Side-chain changes in a minibinder against a bacterial SMI1/KNR4 family protein

The target was a bacterial SMI1/KNR4 family protein with the sequence: MLSQKVIAYLKLNNSWFDEIEPNDYEIILEKIGININSDFGKFYACAEEYAGGFHSKDFELWQICWMYDNGDYLEIRKIMNKNLSLSDDYYILSEFEGEAAYFYNKTTQCVELIGYSESGIKKIQSWSSFNNFLEWYFNLN

The starting design was a 73-residue minibinder with the sequence: MRGPYTPEELEYLIRKLARAYPNPDRVKNGPQLATEEAEEFAEEVMEVVKERGVKNLEDAKKVIDEQLKEYFS

In silico complex, binder last:
């Protein structure tokens, strides 16, 4: 279940949207292989702050459904996963800050800060759940 | 999906989309150059956007696609 702290924060900031009819973002999430009943799926189906993203911790967290509609999210994901030797379980969530970006793994439900160097791929930091990542990102812990 | 965007919002979004694309030189030249190369590409896109008077995200995406072909060819 998506964190109640996160939902309250998003409502306070007018960034949480209830749906009355099939949500275009729910359709996108299904197309890219995300369970719309997961915490990740619920967040991305119902939340959007500034056009295409969220802004905290001095970096933008992408609204990946917006990136699908307005950019080439699937192609970006495919190339980044290949370049970082990541399986199809991984979903890029941000641009690179220096040499690393944030990724969600749909099988473990973790978020990981992953990058590359001359000597290979580095997993710099992880959050044990998507809720833990969001509470960290929005400063709610 | 949302719109119309202000000119300031449009510039932000165009730069964001341009920086999101993998740059092949990013992988070859090592991790410390990757962010700089993404910003350089975004600046090149913005120069063309301004020259052509692009006023919406859909047309800006066409500029991005055009500029990417030059990088990957």
């Amino acid at each position: 279940m998506l964190s109640q702290k996160v939902i309250a924060y998003l409502k306070l900031n007018n960034s949480w949207f209830d749906e009355i009819e099939p949500n275009d973002y729910e359709i996108i999430l299904e197309k890219i292989g995300i369970n719309i009943n997961s915490d990740f799926g619920k967040f991305y189906a119902c939340a959007e702050e500034y056009a295409g993203g969220f802004h905290s911790k001095d970096f933008e967290l992408w609204q990946i459904c917006w990136m699908y509609d307005n950019g080439d999210y699937l192609e970006i994901r495919k190339i980044m996963n290949k370049n970082l030797s990541l399986s199809d379980d991984y979903y890029i969530l941000s641009e690179f800050e220096g040499e690393a970006a944030y990724f969600y793994n749909k099988t473990t439900q973790c978020v990981e800060l992953i990058g590359y160097s001359e000597s290979g791929i580095k997993k710099i930091q992880s959050w044990s759940s998507f809720n833990n990542f969001l509470e960290w990102y929005f400063n709610l812990n | 999906m949302r719109g119309p965007y202000t000119p300031e919002e449009l510039e932000y979004l165009i730069r964001k989309l341009a920086r999101a694309y993998p740059n092949p030189d990013r992988v070859k030249n090592g991790p410390q150059l990757a962010t700089e190369e993404a910003e350089e590409f975004a600046e090149e896109v913005m120069e063309v956007v301004k020259e052509r008077g692009v006023k919406n995200l859909e047309d800006a995406k066409k500029v991005i696609d055009e500029q990417l072909k030059e990088y990957f060819s």

The site centred on target W62, W66 and M67, bordered by the acidic E60, D72 and E95. Binder helix 1 laid L13, L17 and A20 on this nonpolar patch, while its K16 and R19 formed salt bridges with target E60 and E95. The following loop reached target Y116, and helix 3 lay beside target N70 to D72.

All structures were predicted, and every binding outcome was computed from them rather than measured. Each variant was built on and compared with the best design so far, called the template.

As far as predicted binding went, R2H, E9Y and A20M together were strongly detrimental. Binder H2 lay against target E48 and A51, where R2 had only grazed E48. Y9 kept the contact with target Y50 and added a hydrogen bond to the A51 backbone, and M20 reached beyond target W62 to M67 and E95. However, the binder shifted, parting L13 from target A51 and L17 from target M67. The new contacts may have come at the expense of central packing.

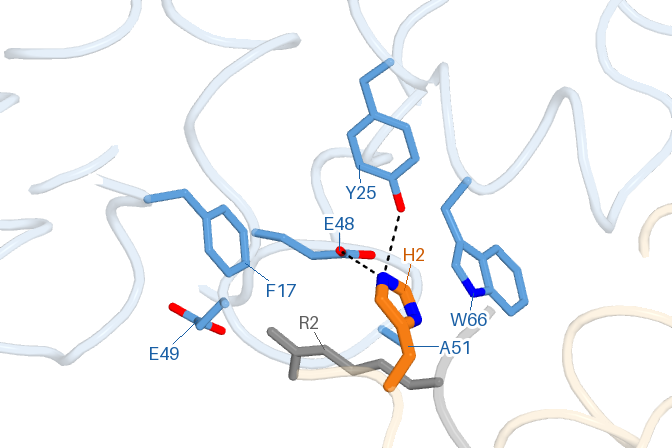
Binder change R2H near target E48, A51 and W66, with the old side chain gray, the new one orange and target residues blue. These views use one predicted model apiece and draw its polar contacts as dashes; a bond that most other predictions lack is treated as absent in the text.

E9M, L13I and K61Y probably left the binder holding the target less tightly, according to the prediction. M9 and I13 kept their predecessors' partners, but Y61 gave up the lysine's salt bridge with target D72 and only brushed N70 and G71. The binder moved, and its L17 came away from target W66. Losing a positive charge beside an acidic residue may have contributed.

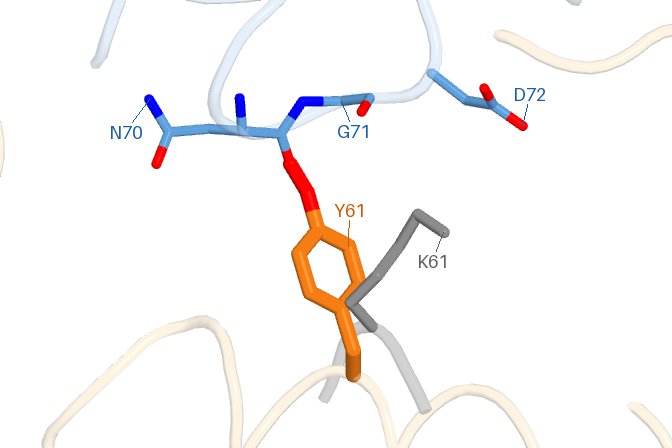
Binder change K61Y beside target N70, G71 and D72.

Introducing L13F and K16T sharply lowered predicted affinity. In the template, L13 rested on target A51 and W66, while K16 paired with target E60, lay along W66 and hydrogen-bonded to the G52 backbone. The variant could not be placed reliably, so its contacts were unknown, although a short, uncharged threonine would be unlikely to fill the lysine's roles.

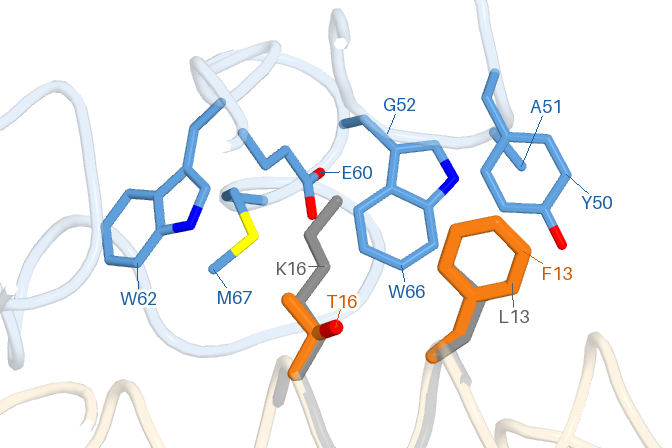
Binder changes K16T and L13F, overlaid on the template's pose, with target A51, G52, E60 and W66.

E9H with R19K seemed to diminish modelled affinity greatly. Binder E9 had lain against target Y50, and R19 had formed the salt bridge with target E95. Lysine keeps arginine's charge with less reach, but no dependable complex emerged to show which change mattered.

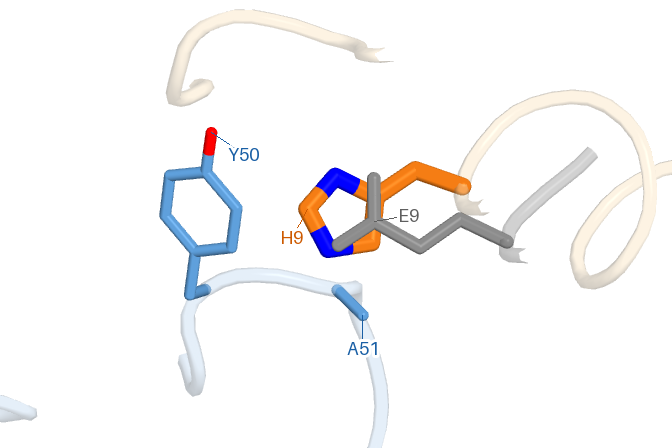
Binder change E9H beside target Y50 and A51.

With E9V and L13W installed, the design was predicted to be a far inferior binder. The changes replaced side chains that had met target Y50, A51 and W66, and the new binding geometry was uncertain. Valine suits helices poorly and tryptophan needs much more room than leucine, so either could have been responsible.

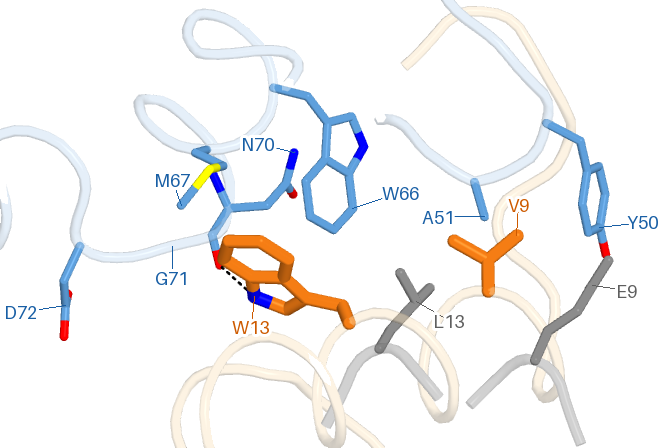
Binder changes L13W and E9V with target Y50, A51, W66 and M67.

For computed binding, Y12S with A20F was highly detrimental. Binder Y12 had hydrogen-bonded to target H55 and E60, whereas S12 merely skimmed target Y50. F20 extended from target W62 to I76 and E95, but the binder was displaced, losing the contact of L17 with target M67 and the hydrogen bond of Y21 to target D72. As with A20M, added bulk may have pushed helix 1 out of place.

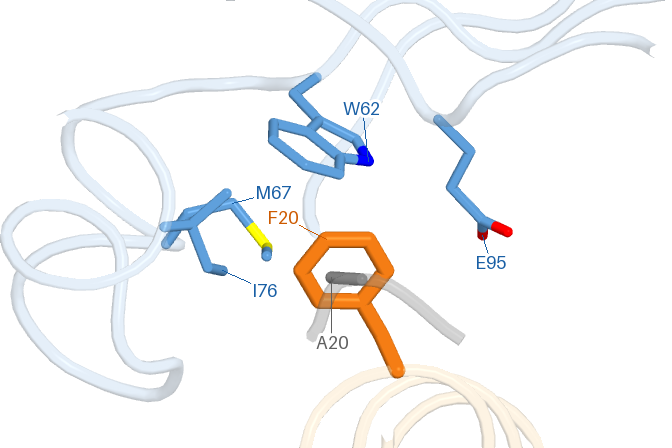
Binder change A20F among target W62, M67, I76 and E95.

Y21K and P31G were predicted to leave the binder gripping the target more tightly. K21 replaced the tyrosine's hydrogen bond to target D72 with a salt bridge, while G31 gave up the proline's contacts with target E99 and Y116. Binder K61 moved from target D72 to a hydrogen bond with N70, and binder P22 gained contact with target E75. The new charge pair or a freer loop could have explained the gain. This variant became the template.

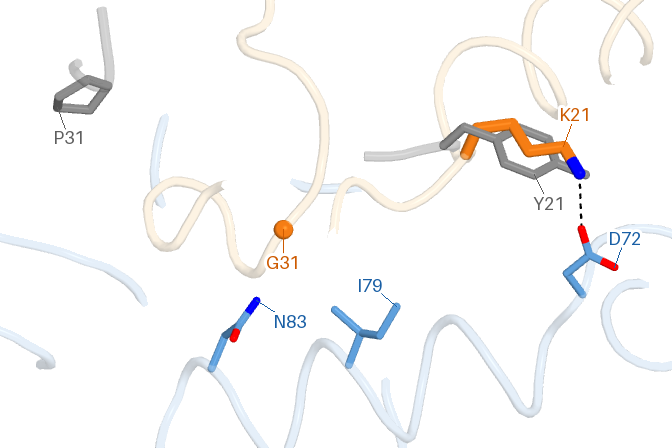
Binder changes P31G and Y21K, with the old binder overlaid on the new pose, near target D72, I79 and N83.

Introducing P24R and L33P kept predicted affinity about level. Neither position had been in steady contact before. R24 now formed a salt bridge with target D72 and lay along E75, I76 and I79, while P33 met target F96 and Y116. The binder shifted and its P22 lost target E75, I76 and I79, suggesting an exchange of contacts with no net benefit. The template was retained.

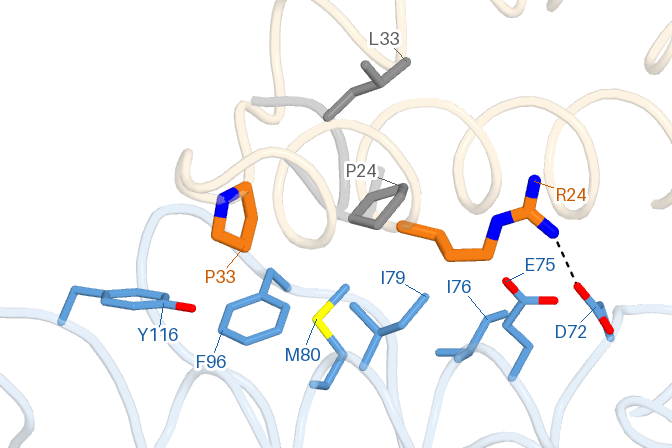
Binder changes P24R and L33P, with the old binder overlaid on the new pose, near target D72, E75, I76, F96 and Y116.

E9L with E58Q appeared to diminish computed affinity severely. E9 had contacted target Y50, E58 had only brushed target N70, and the variant had no trustworthy placement. Every replacement of E9 had accompanied a loss, although its modest contact did not explain why.

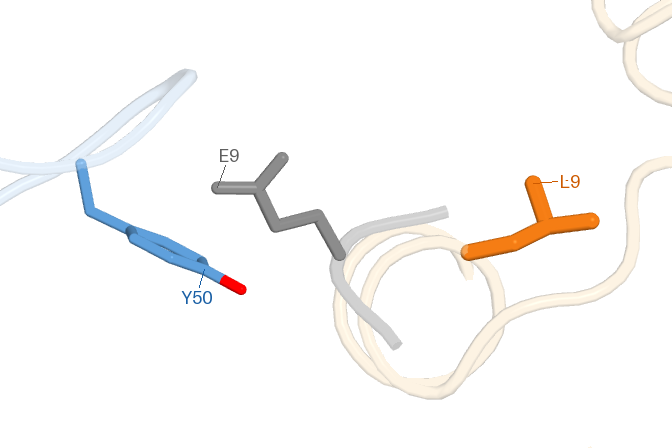
Binder change E9L, overlaid on the template's pose, beside target Y50.

Carrying N29Y and G30Y, the design was expected to be a much poorer binder. N29 had made no consistent contact, and G30 had lightly touched target F96 and Y116. No reliable complex was obtained. The turn out of helix 1 may need glycine's flexibility or lack room for the aromatic rings.

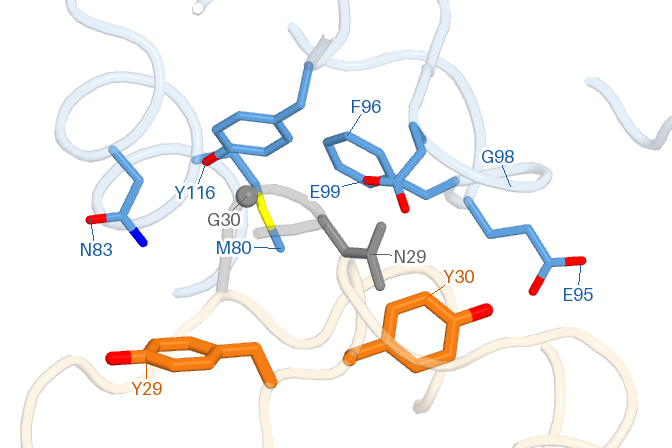
Binder changes G30Y and N29Y, overlaid on the template's pose, near target M80, N83, F96 and Y116.

In terms of predicted binding, L13V with A20L was very damaging. L13 had rested on target A51 and W66, and A20 on target W62, but their replacements could not be located with confidence. Leucine joined methionine and phenylalanine as larger residues at position 20 in poorly ranked variants. This suggested limited space beside target W62, although none was tested alone.

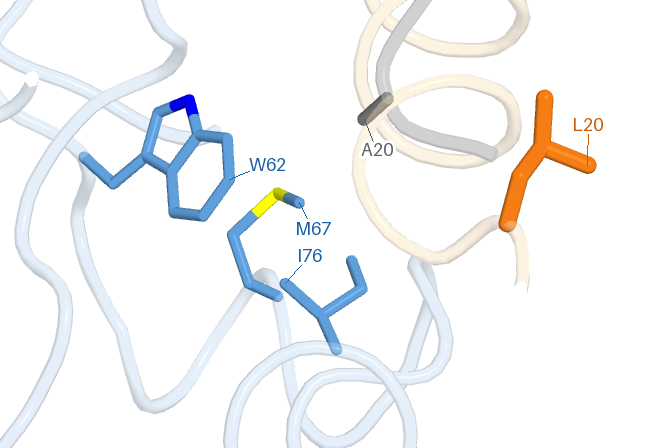
Binder change A20L, overlaid on the template's pose, with target W62, M67 and I76.

R26Y, Q32F and K61R probably left modelled binding about as tight as before. Position 26 stayed off the target, F32 gained a contact with target F96, and R61 reproduced the lysine's hydrogen bond and packing with target N70. Arginine thus seemed an adequate substitute for lysine, but the changes were not carried forward.

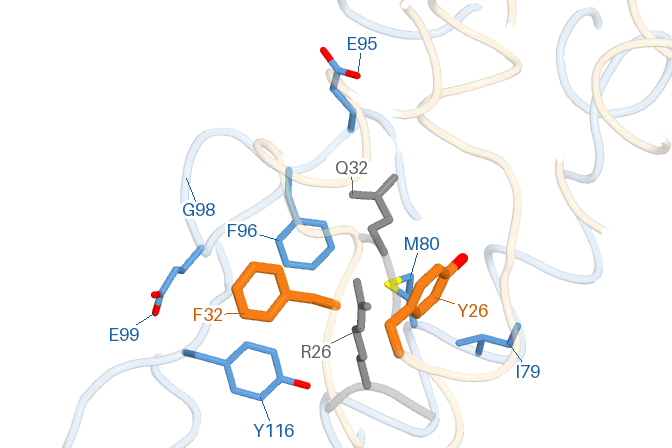
Binder changes Q32F and R26Y near target I79, M80, F96 and Y116.

Introducing Q32M and K61W lowered predicted affinity. Neither glutamine nor methionine at position 32 engaged the target steadily. W61 lay against target G71 and D72 and lost the lysine's hydrogen bond to N70. Together with the K61Y variant, this suggested that a flexible cation suits this polar edge better than an aromatic ring.

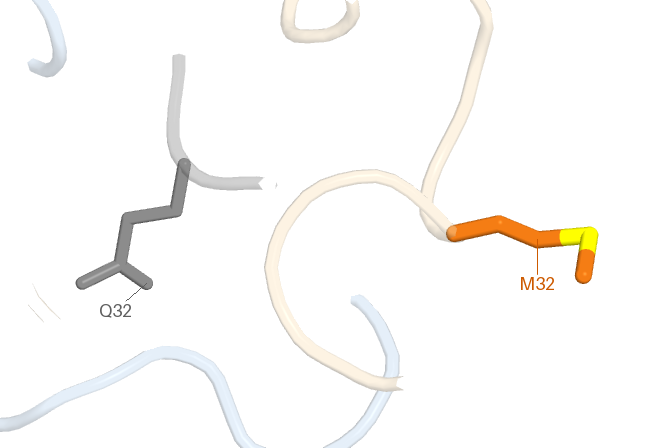
Binder change Q32M, with the old binder overlaid on the new pose and no target residue near enough to draw.

K21F, P22F and L33P seemed to enhance computed affinity. F21 traded the salt bridge with target D72 for packing against G71, and F22 left the proline's place on target E75, I76 and I79. P33 met target M80, F96 and Y116, where leucine had made no stable contact. Binder P24 and K28 settled onto the target helix bearing I76 and I79, while binder K61 lost target N70. Broader nonpolar packing may have outweighed the lost polar bonds. All three changes entered the template.

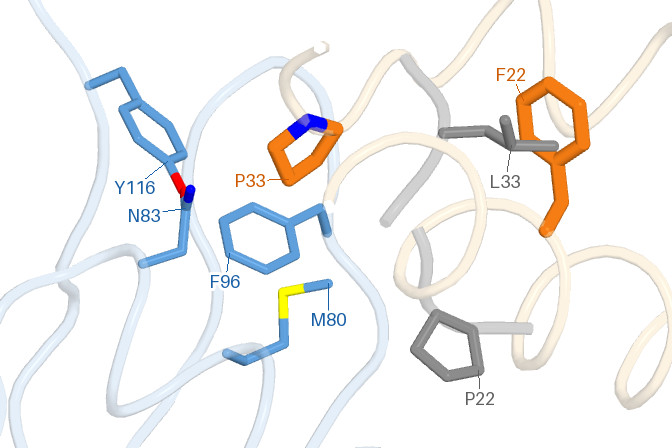
Binder changes L33P and P22F, with the old binder overlaid on the new pose, near target M80, N83, F96 and Y116.

With P24R and P33G installed, the design was predicted to be a superior binder. P24 had touched target I76, I79 and M80, whereas R24 lay along target E75 and I76 and restored a salt bridge to D72. G33 exchanged the proline's packing for a backbone hydrogen bond to target Y116, and binder K28 paired with target E75. R24 may have been more useful here than in its earlier variant because binder K21 no longer competed for the same acid, but its effect was not isolated. This design became the template.

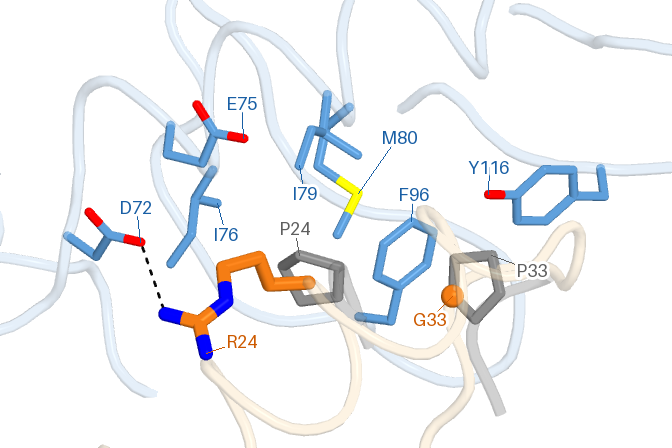
Binder changes P24R and P33G with target D72, E75, I76, F96 and Y116.

As far as modelled binding went, M1L with Y12K was neutral. Where M1 had made only glancing contact, L1 lay against target E48 and Y50 and hydrogen-bonded through its backbone to target E48 and W66. K12 lost the tyrosine's contacts with target A51 and E60. The effects may have cancelled or both been small, and the template stood.

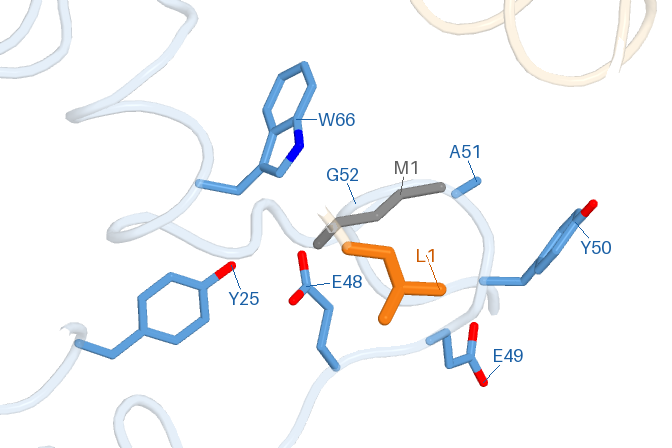
Binder change M1L near target Y25, E48, Y50 and W66.

L17E and A34I were predicted to leave the binder holding far less tightly. L17 had spanned target W66, M67 and N70, but E17 retained only W66. Position 34 remained marginal, near target G98. Binder G33 also lost its hydrogen bond to target Y116, and R19 its packing against target E95. The likeliest cause was the cost of placing a carboxylate on a nonpolar patch.

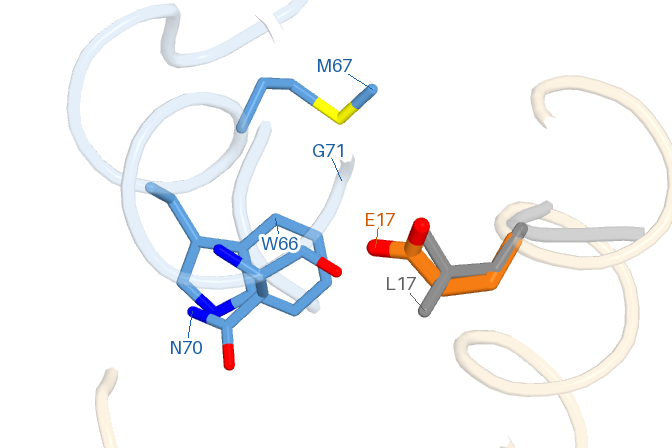
Binder change L17E against target W66, M67, N70 and G71.

Introducing L13A, G33P and S73Q roughly preserved expected affinity. A13 kept target W66 but lost A51, P33 swapped the backbone hydrogen bond for packing against target M80, F96 and Y116, and position 73 stayed clear of the interface. Glycine and proline appeared to be alternative ways of engaging this aromatic patch. None of the changes was kept.

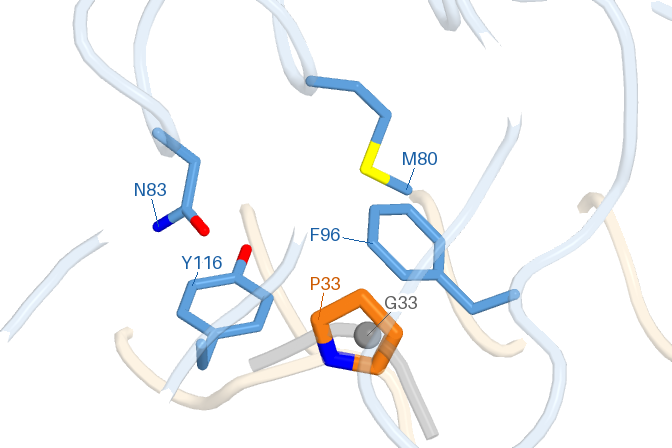
Binder change G33P near target M80, N83, F96 and Y116.

Y12I, Q32R and L57S seemed to leave predicted affinity intact. I12 lay against target Y50 and A51 without the tyrosine's hydrogen bond to E60, R32 touched target Y116 as glutamine had, and S57 lost the leucine's contact with target W66. Binder K16 gained target M67, while L17 lost target M67 and N70. The contacts did not explain why these losses were tolerated. The template was unchanged.

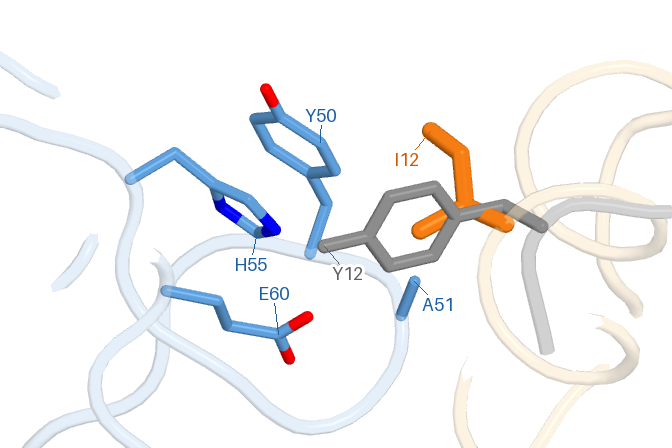
Binder change Y12I beside target Y50, A51, H55 and E60.

The best design overall carried Y21F, P22F, P24R, P31G and L33G. It had a confidently modelled interface and was predicted to bind far better than the start. Its sequence was: MRGPYTPEELEYLIRKLARAFFNRDRVKNGGQGATEEAEEFAEEVMEVVKERGVKNLEDAKKVIDEQLKEYFS

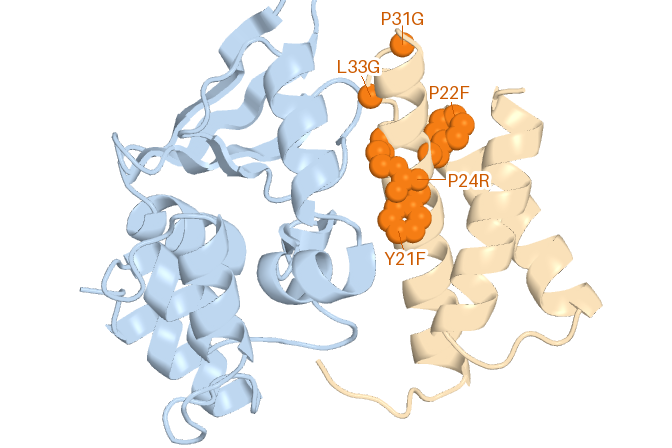
The whole final complex, with the target pale blue, the binder pale orange and side chains that differ from the start as orange spheres.

Because changes always came in groups, preferences at single positions remained inferences. The predictions favored a helix with a nonpolar L17 against target W66 and M67 and a small A20 near target W62. Around these they favored long, positively charged side chains, with binder R2, K16, R19, R24 and K28 pairing with target E48, E60, E95, D72 and E75, respectively. They also favored F21 against target G71, glycine or proline at binder position 33 beside target Y116, and lysine or arginine at binder position 61 beside target N70. Binder positions 12, 32 and 57 tolerated some substitution, and position 13 accepted alanine. The predictions argued against replacing binder E9 or K16, enlarging A20, putting an acid at position 17, or placing aromatic rings at positions 13, 29, 30 and 61.